The starting design is a nanobody of 125 residues, modelled against a DUF4258 domain-containing protein.

Target sequence: MIVESIRLRRKIKEKIETKHSITLIEIEKVLLENNPKFRKAKDCFIGMGLWKRHLTIFFNYNAKVKEAGIITAYPSSKWQIKLYKQMK

Starting nanobody: QVQLVESGGGSVQAGGSLRLSCAASGTTGRISEWGWFRQAPGKEREGVAALLIFFDKRYYADSVKGRFTVSLDNAKNTVYLQMNSLKPEDTALYYCAAIVLRVVSDDDRDPDYYWGQGTQVTVSA

Co-folded model of the target and the binder:
């Protein structure tokens, strides 16, 4: 999977900035640039990666335009970081 | 409001077995991760086992590998920790934890961490 753009709705942006101090720039660095690793869940996708800190990002993916519509983002758990290091 | 309730703790002699349960109630979203943690008196809390739901992955601390098994009953929204070949060093207060992706709307989730109050496991020599 390749992500070329991010769609981050204003309410979600404000919430993740307030709760976790996560910015759009951080999400872009993780999903577009810094060796992201992806998984398909039942009804969404999960991306994990490290820029300043390790993030777990839930998103909807539009394959036509390779756009990730952000559902939520938060700092990865210790176990999610371990999984990321084991993924190809 | 999500609540996690542990049960199944108790006293057992070394070499014995116990099965811990953790039932989640009041969830308005999907649990993305379950964890078992323990804390002995005067020691730091440590992760014992984890189940990463969206990745179908199980992890164990090195000290319990091969002896402890985590499992899930989705229908009961309950995670289990089967503890075999117990040692006195396994004596601790055992906690269940969960990461819940609380539903805000179709395209918005709010991840929250929840902890149980703990269940005591005591292993005598």
């Amino acid at each position: 999977m390749i992500v070329e753009s991010i769609r981050l709705r204003r309410k979600i942006k404000e919430k993740i900035e307030t709760k976790h101090s996560i910015t759009l720039i951080e999400i872009e660095k993780v999903l577009l640039e810094n060796n992201p690793k992806f998984r398909k869940a039942k009804d969404c996708f999960i991306g994990m990666g490290l820029w300043k800190r390790h993030l777990t990002i839930f998103f909807n993916y539009n394959a036509k335009v390779k756009e990730a519509g952000i559902i939520t983002a938060y700092p990865s758990s210790k176990w999610q970081i371990k999984l990321y290091k084991q993924m190809k | 409001q999500v609540q996690l309730v542990e049960s199944g703790g108790g006293s057992v002699q070394a070499g014995g077995s116990l099965r811990l349960s953790c039932a989640a109630s009041g969830t308005t979203g999907r649990i993305s991760e379950w964890g078992w943690f323990r804390q002995a008196p005067g020691k730091e809390r440590e992760g014992v086992a984890a189940l990463l739901i969206f990745f179908d992955k199980r992890y164990y601390a090195d000290s319990v590998k091969g002896r402890f098994t985590v499992s899930l009953d989705n229908a009961k929204n309950t995670v289990y920790l089967q503890m075999n070949s117990l040692k006195p060093e396994d004596t601790a207060l055992y906690y269940c934890a969960a990461i819940v992706l609380r539903v805000v709307s179709d395209d918005d989730r709010d991840p929250d961490y929840y902890w149980g109050q703990g269940t005591q496991v005591t292993v005598s020599a």

Residues are numbered sequentially along each chain, not by an antibody scheme. All structures and binding outcomes here come from computation, not experiment.

The nanobody's CDR2 supplies a hydrophobic surface. Its Leu52 and Tyr59 lie against the target helix bearing Trp79 and Leu83, while its Phe54 and Phe55 cover strand residues around Ile46. CDR3 is more polar, with aspartates that pair with the target's Arg9, Lys15 and Lys19. From CDR1, Arg30 forms a salt bridge with the target's Asp43, and Glu33 hydrogen-bonds to its Ser77. Every edit is made in the nanobody, and each variant is compared with its parent, the best design so far.

The first variant changes Arg109 to Tyr, and its predicted binding surpasses the parent's. In CDR3, the arginine lies against the target's Ile71 and Thr72, with a backbone hydrogen bond to Thr72. Tyrosine keeps these contacts, reaches the target's Phe58 and adds a backbone-to-backbone hydrogen bond with Ile71. An uncharged ring probably suits this largely nonpolar stretch of strand better than a positive charge does. The variant becomes the parent.

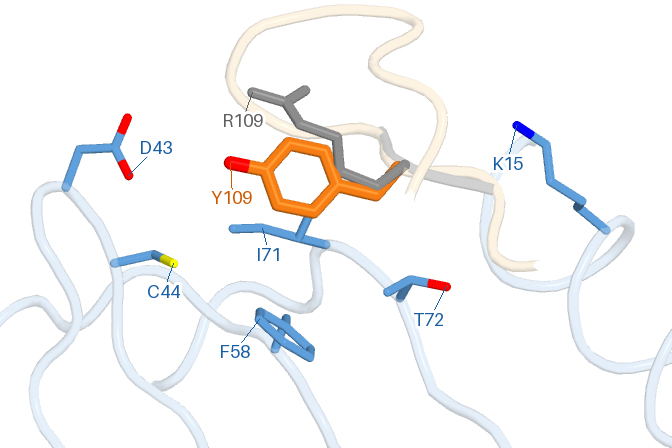
Arg109 to Tyr near the target's Phe58, Ile71 and Thr72, with the old side chain gray, the new one orange and target residues blue. Dashes in these pictures mark polar contacts in a single prediction; some don't hold up in repeat predictions, and the text doesn't count them.

With Tyr113 to Thr, the binder is expected to bind about as tightly. This CDR3 tyrosine only grazes the target's Pro75, and threonine makes no lasting contact, so the ring seems to contribute little. The parent stays.

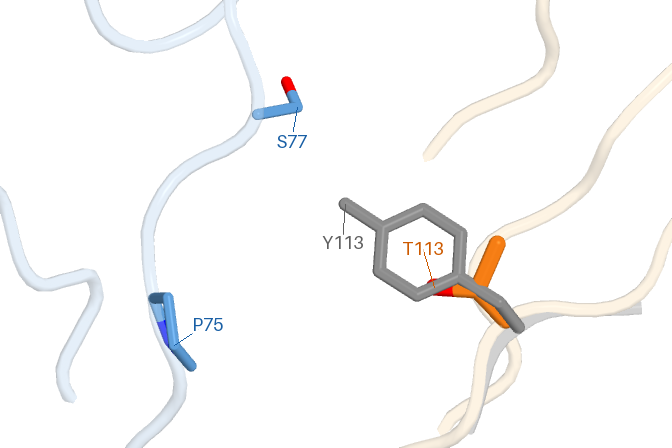
Tyr113 to Thr beside the target's Pro75 and Ser77.

The variant combining Ser32 to Gly, Asp108 to Trp and Asp110 to Met underperforms the parent in the prediction. The two CDR3 aspartates form salt bridges, Asp108 with the target's Lys11 and Lys15 and Asp110 with Lys19. Their replacements still touch this helix but cannot pair with its charges, and Gly32 gives up a faint contact with the target's Tyr74. The lost charge pairing is a likely cause, though no edit is isolated.

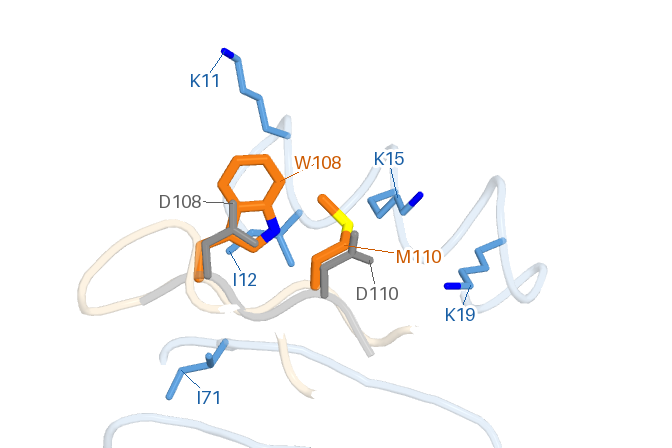
Asp108 to Trp and Asp110 to Met beside the target's Lys11, Ile12, Lys15 and Lys19.

Introduced together, Arg30 to Phe, Ile53 to Thr and Asp107 to Gly severely impair predicted binding. Salt bridges vanish between Arg30 and the target's Asp43 and between Asp107 and its Arg9, while position 53 makes no steady contact in either form. The binder's Tyr109 also slips from its packing against Phe58 and Thr72. Glycine may loosen CDR3, but the blame cannot be assigned.

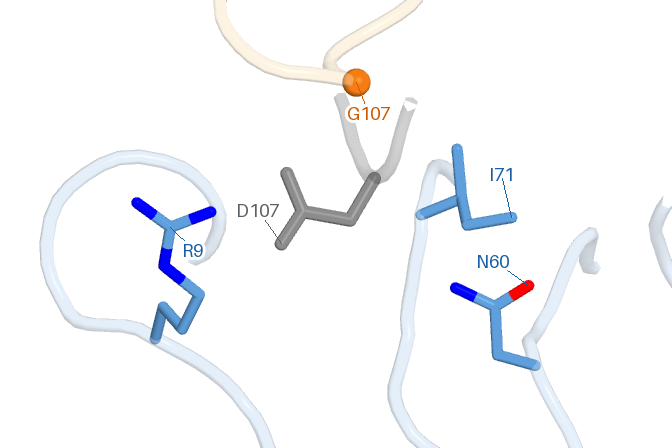
Asp107 to Gly near the target's Arg9, Asn60 and Ile71.

With Phe55 to Tyr, Leu101 to Val and Asp112 to Leu, the modelled hold on the target loosens greatly. Tyr55 gains the target's Met87 but leaves Ile46, and it brings a hydroxyl into mostly hydrophobic surroundings. The shorter Val101 still meets the target's Phe58. Leu112 forfeits the aspartate's salt bridge with Lys19 and finds nothing in return. Any of these could contribute.

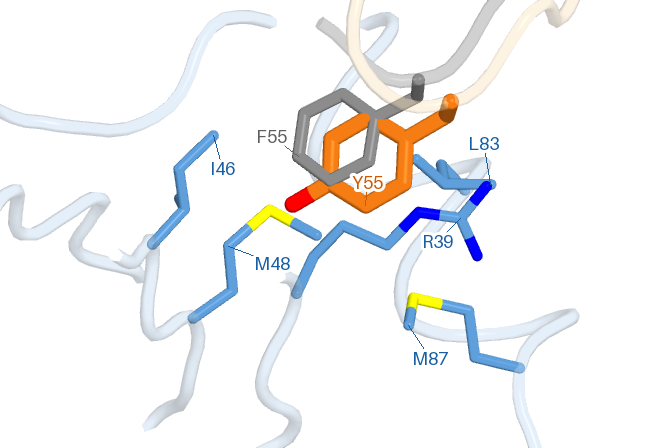
Phe55 to Tyr among the target's Arg39, Ile46, Met48, Leu83 and Met87.

The variant with Leu52 to Val, Val104 to Tyr and Pro111 to Met is predicted to perform worse than the parent. Leu52 spans the target's Trp79, Gln80 and Leu83, whereas valine only brushes Trp79, and the binder's Tyr59 also loses Gln86. Met111 reaches the target's Phe58 but gives up Thr72 and a backbone hydrogen bond to Lys19. Position 104 remains peripheral. Thinner packing against the Trp79 helix is one plausible explanation.

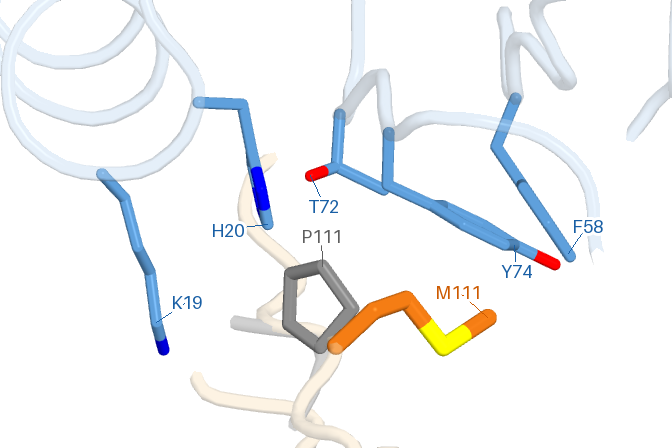
Pro111 to Met near the target's Lys19, Phe58, Thr72 and Tyr74.

Predicted binding by the variant with Arg30 to Leu, Asp106 to Pro and Pro111 to Ala exceeds the parent's. Ala111 stays against the target's Tyr74, and its backbone hydrogen bond goes to His20 instead of Lys19. Pro106 touches the target as lightly as the aspartate does, but may stiffen the loop. The binder's Glu33 gains a hydrogen bond to Gln80, and its Asp107 trades the Arg9 salt bridge for a hydrogen bond to Asn60. Leu30 abandons the Asp43 salt bridge, which therefore appears dispensable. No single edit can be credited, and all three pass into the new parent.

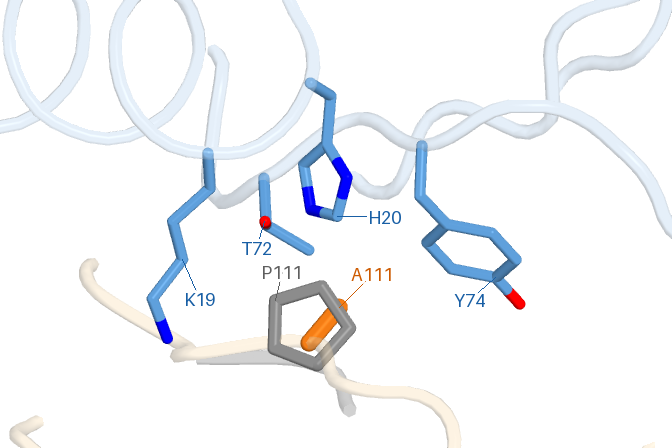
Pro111 to Ala near the target's Lys19, His20, Thr72 and Tyr74.

With Glu33 to Lys, the binder is expected to bind far less tightly. The CDR1 glutamate hydrogen-bonds to the target's Ser77 and Gln80, while the lysine variant yields no reliable model of the complex. Losing the carboxylate probably removes an anchor, and a positive charge may sit poorly against so lysine-rich a target.

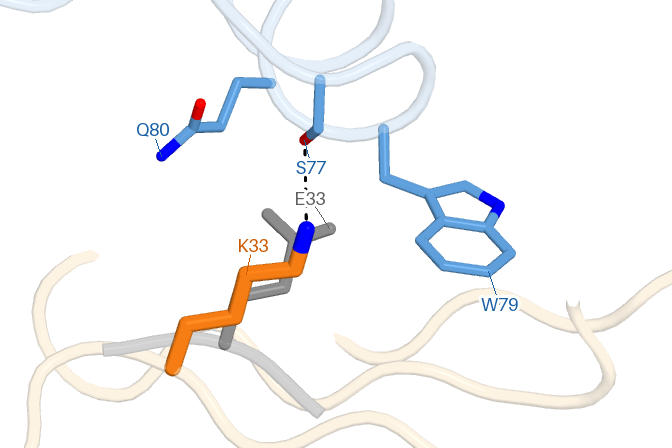
Glu33 to Lys near the target's Ser77, Trp79 and Gln80.

The variant with Ser32 to Pro, Phe54 to Tyr and Val104 to Gln performs much like the parent in the prediction. Pro32 meets the target's Phe58, Tyr54 adds Ala41 to its contacts with Ile46 and Phe58, and Gln104 stays at the margin. However, the binder's Tyr109 loses Phe58, so gains and losses may cancel. The parent is retained.

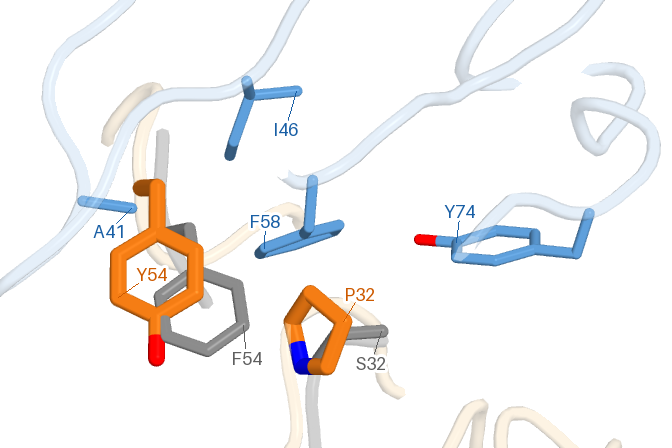
Phe54 to Tyr and Ser32 to Pro around the target's Ala41, Ile46, Phe58 and Tyr74.

Introduced alone, Leu101 to Asp sharply impairs predicted binding. This CDR3 leucine rests against the target's Phe58, while aspartate only skims that ring and Tyr74. The binder's Asp110 also loses its hold on Lys15. Beside aromatic rings, a carboxylate probably gives up water without finding a partner, so acidity seems useful only where the target can answer it.

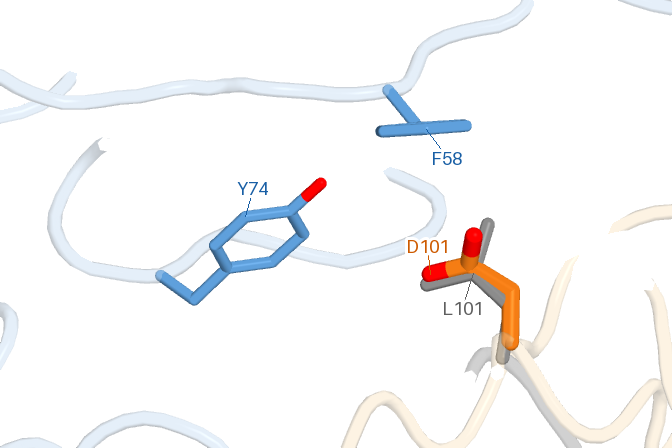
Leu101 to Asp beside the target's Phe58 and Tyr74.

With Asp107 to Asn, the binder's modelled grip holds about steady. The amide preserves the hydrogen bond to the target's Asn60, although a backbone hydrogen bond to Arg9 goes, as do the contacts of the binder's Asp110 with Lys15. The charge at 107 appears unnecessary in this parent, which is kept.

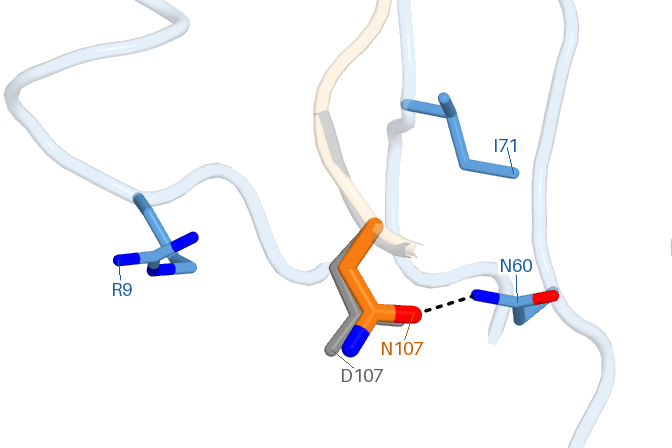
Asp107 to Asn near the target's Arg9, Asn60 and Ile71.

The variant with Glu33 to Tyr, Ile99 to Tyr and Asp108 to Glu is predicted to perform far worse than the parent. The original residues engage the target's Ser77 and Gln80, its Tyr74, and its Lys11 helix, respectively. The variant has no dependable placement, so its contacts cannot be read. Removing Glu33 is a suspect, given the lysine result, but the larger side chains at 99 and 108 may also matter.

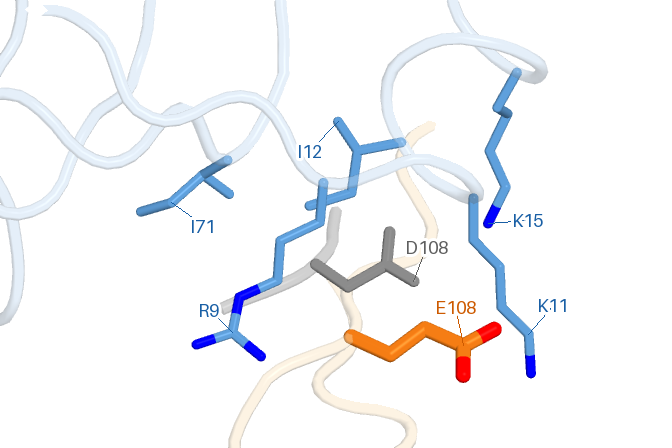
Asp108 to Glu near the target's Lys11, Ile12 and Lys15.

Predicted binding by the Phe54 to Tyr variant resembles the parent's. The ring again keeps the target's Ile46 and Phe58 and extends to Ala41. This CDR2 site seems to have room for a hydroxyl without rewarding it, and phenylalanine stays.

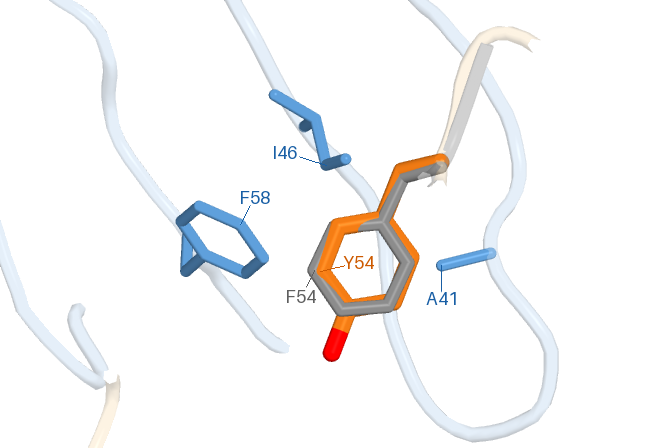
Phe54 to Tyr beside the target's Ala41, Ile46 and Phe58.

With Ser32 to Thr, Ala50 to Val and Asp107 to Thr, the binder is expected to bind less tightly. Thr32 makes only glancing contacts, and Val50 meets the target's Trp79 as alanine does. Thr107 hydrogen-bonds to Arg9 but loses Asn60. The binder's Glu33 also loses Gln80, perhaps because the branched side chains at 32 and 50 crowd it, though the edits cannot be separated.

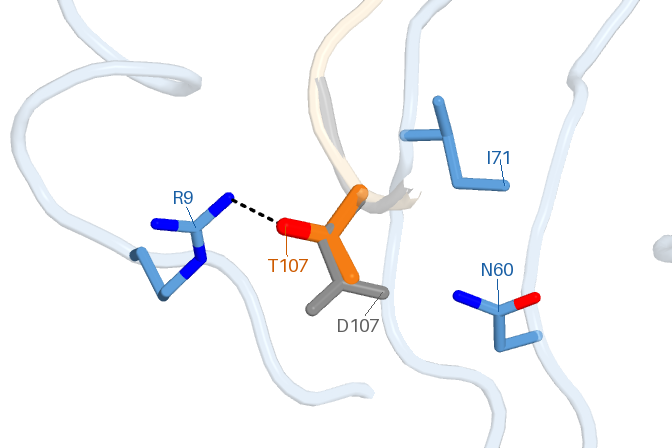
Asp107 to Thr near the target's Arg9, Asn60 and Ile71.

The variant with Ser32 to Pro, Asp107 to Asn and Tyr113 to Thr outperforms the parent in the prediction. Pro32 and the binder's Leu30 both settle against the target's Phe58, as Tyr109 leaves it. Asn107 retains the hydrogen bonds to Arg9 and Asn60, while Thr113 gives up those the tyrosine now makes to the backbone of Pro75 and Ser77. In CDR2, Phe55 gains Met87 and Tyr59 bonds to the backbone of Leu83. Each edit has already appeared in a variant that matched its parent, so the gain may depend on their combination. All three are carried forward.

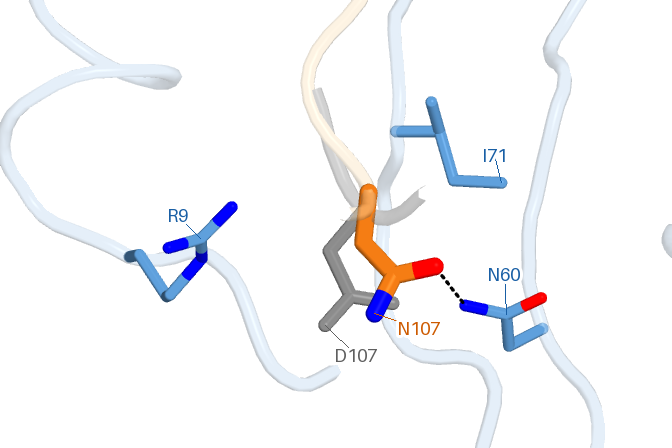
Asp107 to Asn, shown with the target's Arg9, Asn60 and Ile71.

When introduced into this parent, Lys57 to Thr has little effect on predicted binding. Both side chains lie against the target's Leu83, suggesting that this CDR2 contact needs neither length nor charge. Lysine stays.

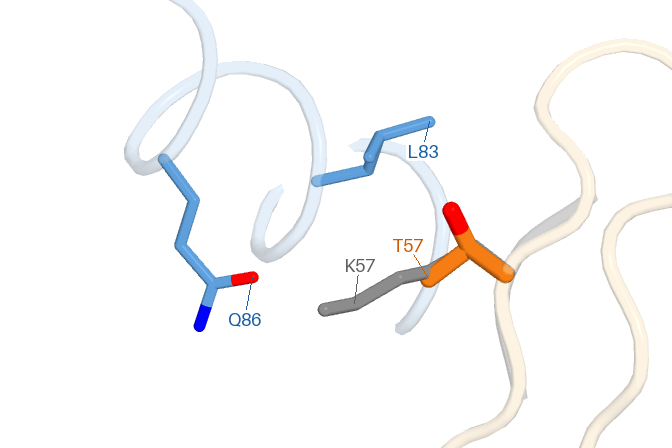
Lys57 to Thr beside the target's Leu83 and Gln86.

The best design overall carries Arg30 to Leu, Ser32 to Pro, Asp106 to Pro, Asp107 to Asn, Arg109 to Tyr, Pro111 to Ala and Tyr113 to Thr. It is predicted to bind far better than the start, with a confidently modelled interface.

Final nanobody: QVQLVESGGGSVQAGGSLRLSCAASGTTGLIPEWGWFRQAPGKEREGVAALLIFFDKRYYADSVKGRFTVSLDNAKNTVYLQMNSLKPEDTALYYCAAIVLRVVSPNDYDADTYWGQGTQVTVSA

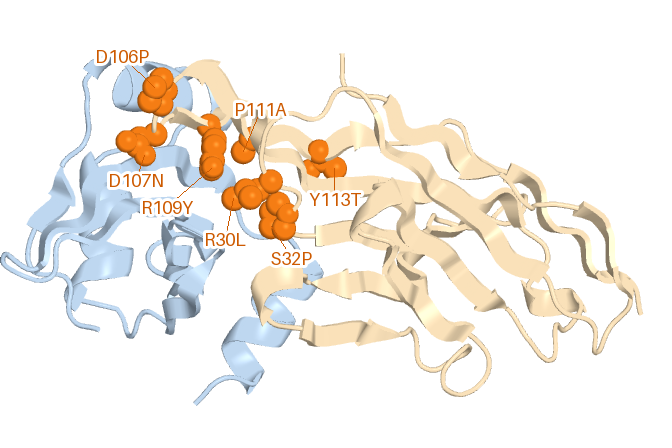
The whole final complex, with the target pale blue, the binder pale orange and side chains that differ from the start as orange spheres.

Against this target, the predictions favor hydrophobic cover for the strands and the Trp79 helix. The binder's Leu101 and an aromatic ring at 54 meet the target's Phe58, joined by Leu30 and Pro32, while Leu52, Phe55 and Tyr59 line the helix. Tyrosine is preferred to arginine at 109, against the target's Ile71 and Thr72.

The favored polar contacts come from Glu33, bonded to the target's Ser77 and Gln80, and from aspartates at 108, 110 and 112, facing Lys15 and Lys19. Position 107 accepts aspartate or asparagine, both of which reach the target's Asn60, and positions 57 and 113 tolerate threonine. The clearest things to avoid are lysine at 33 and aspartate at 101. On evidence from combined edits only, the predictions also discourage shortening Leu52 or replacing the lysine-facing aspartates with hydrophobic residues.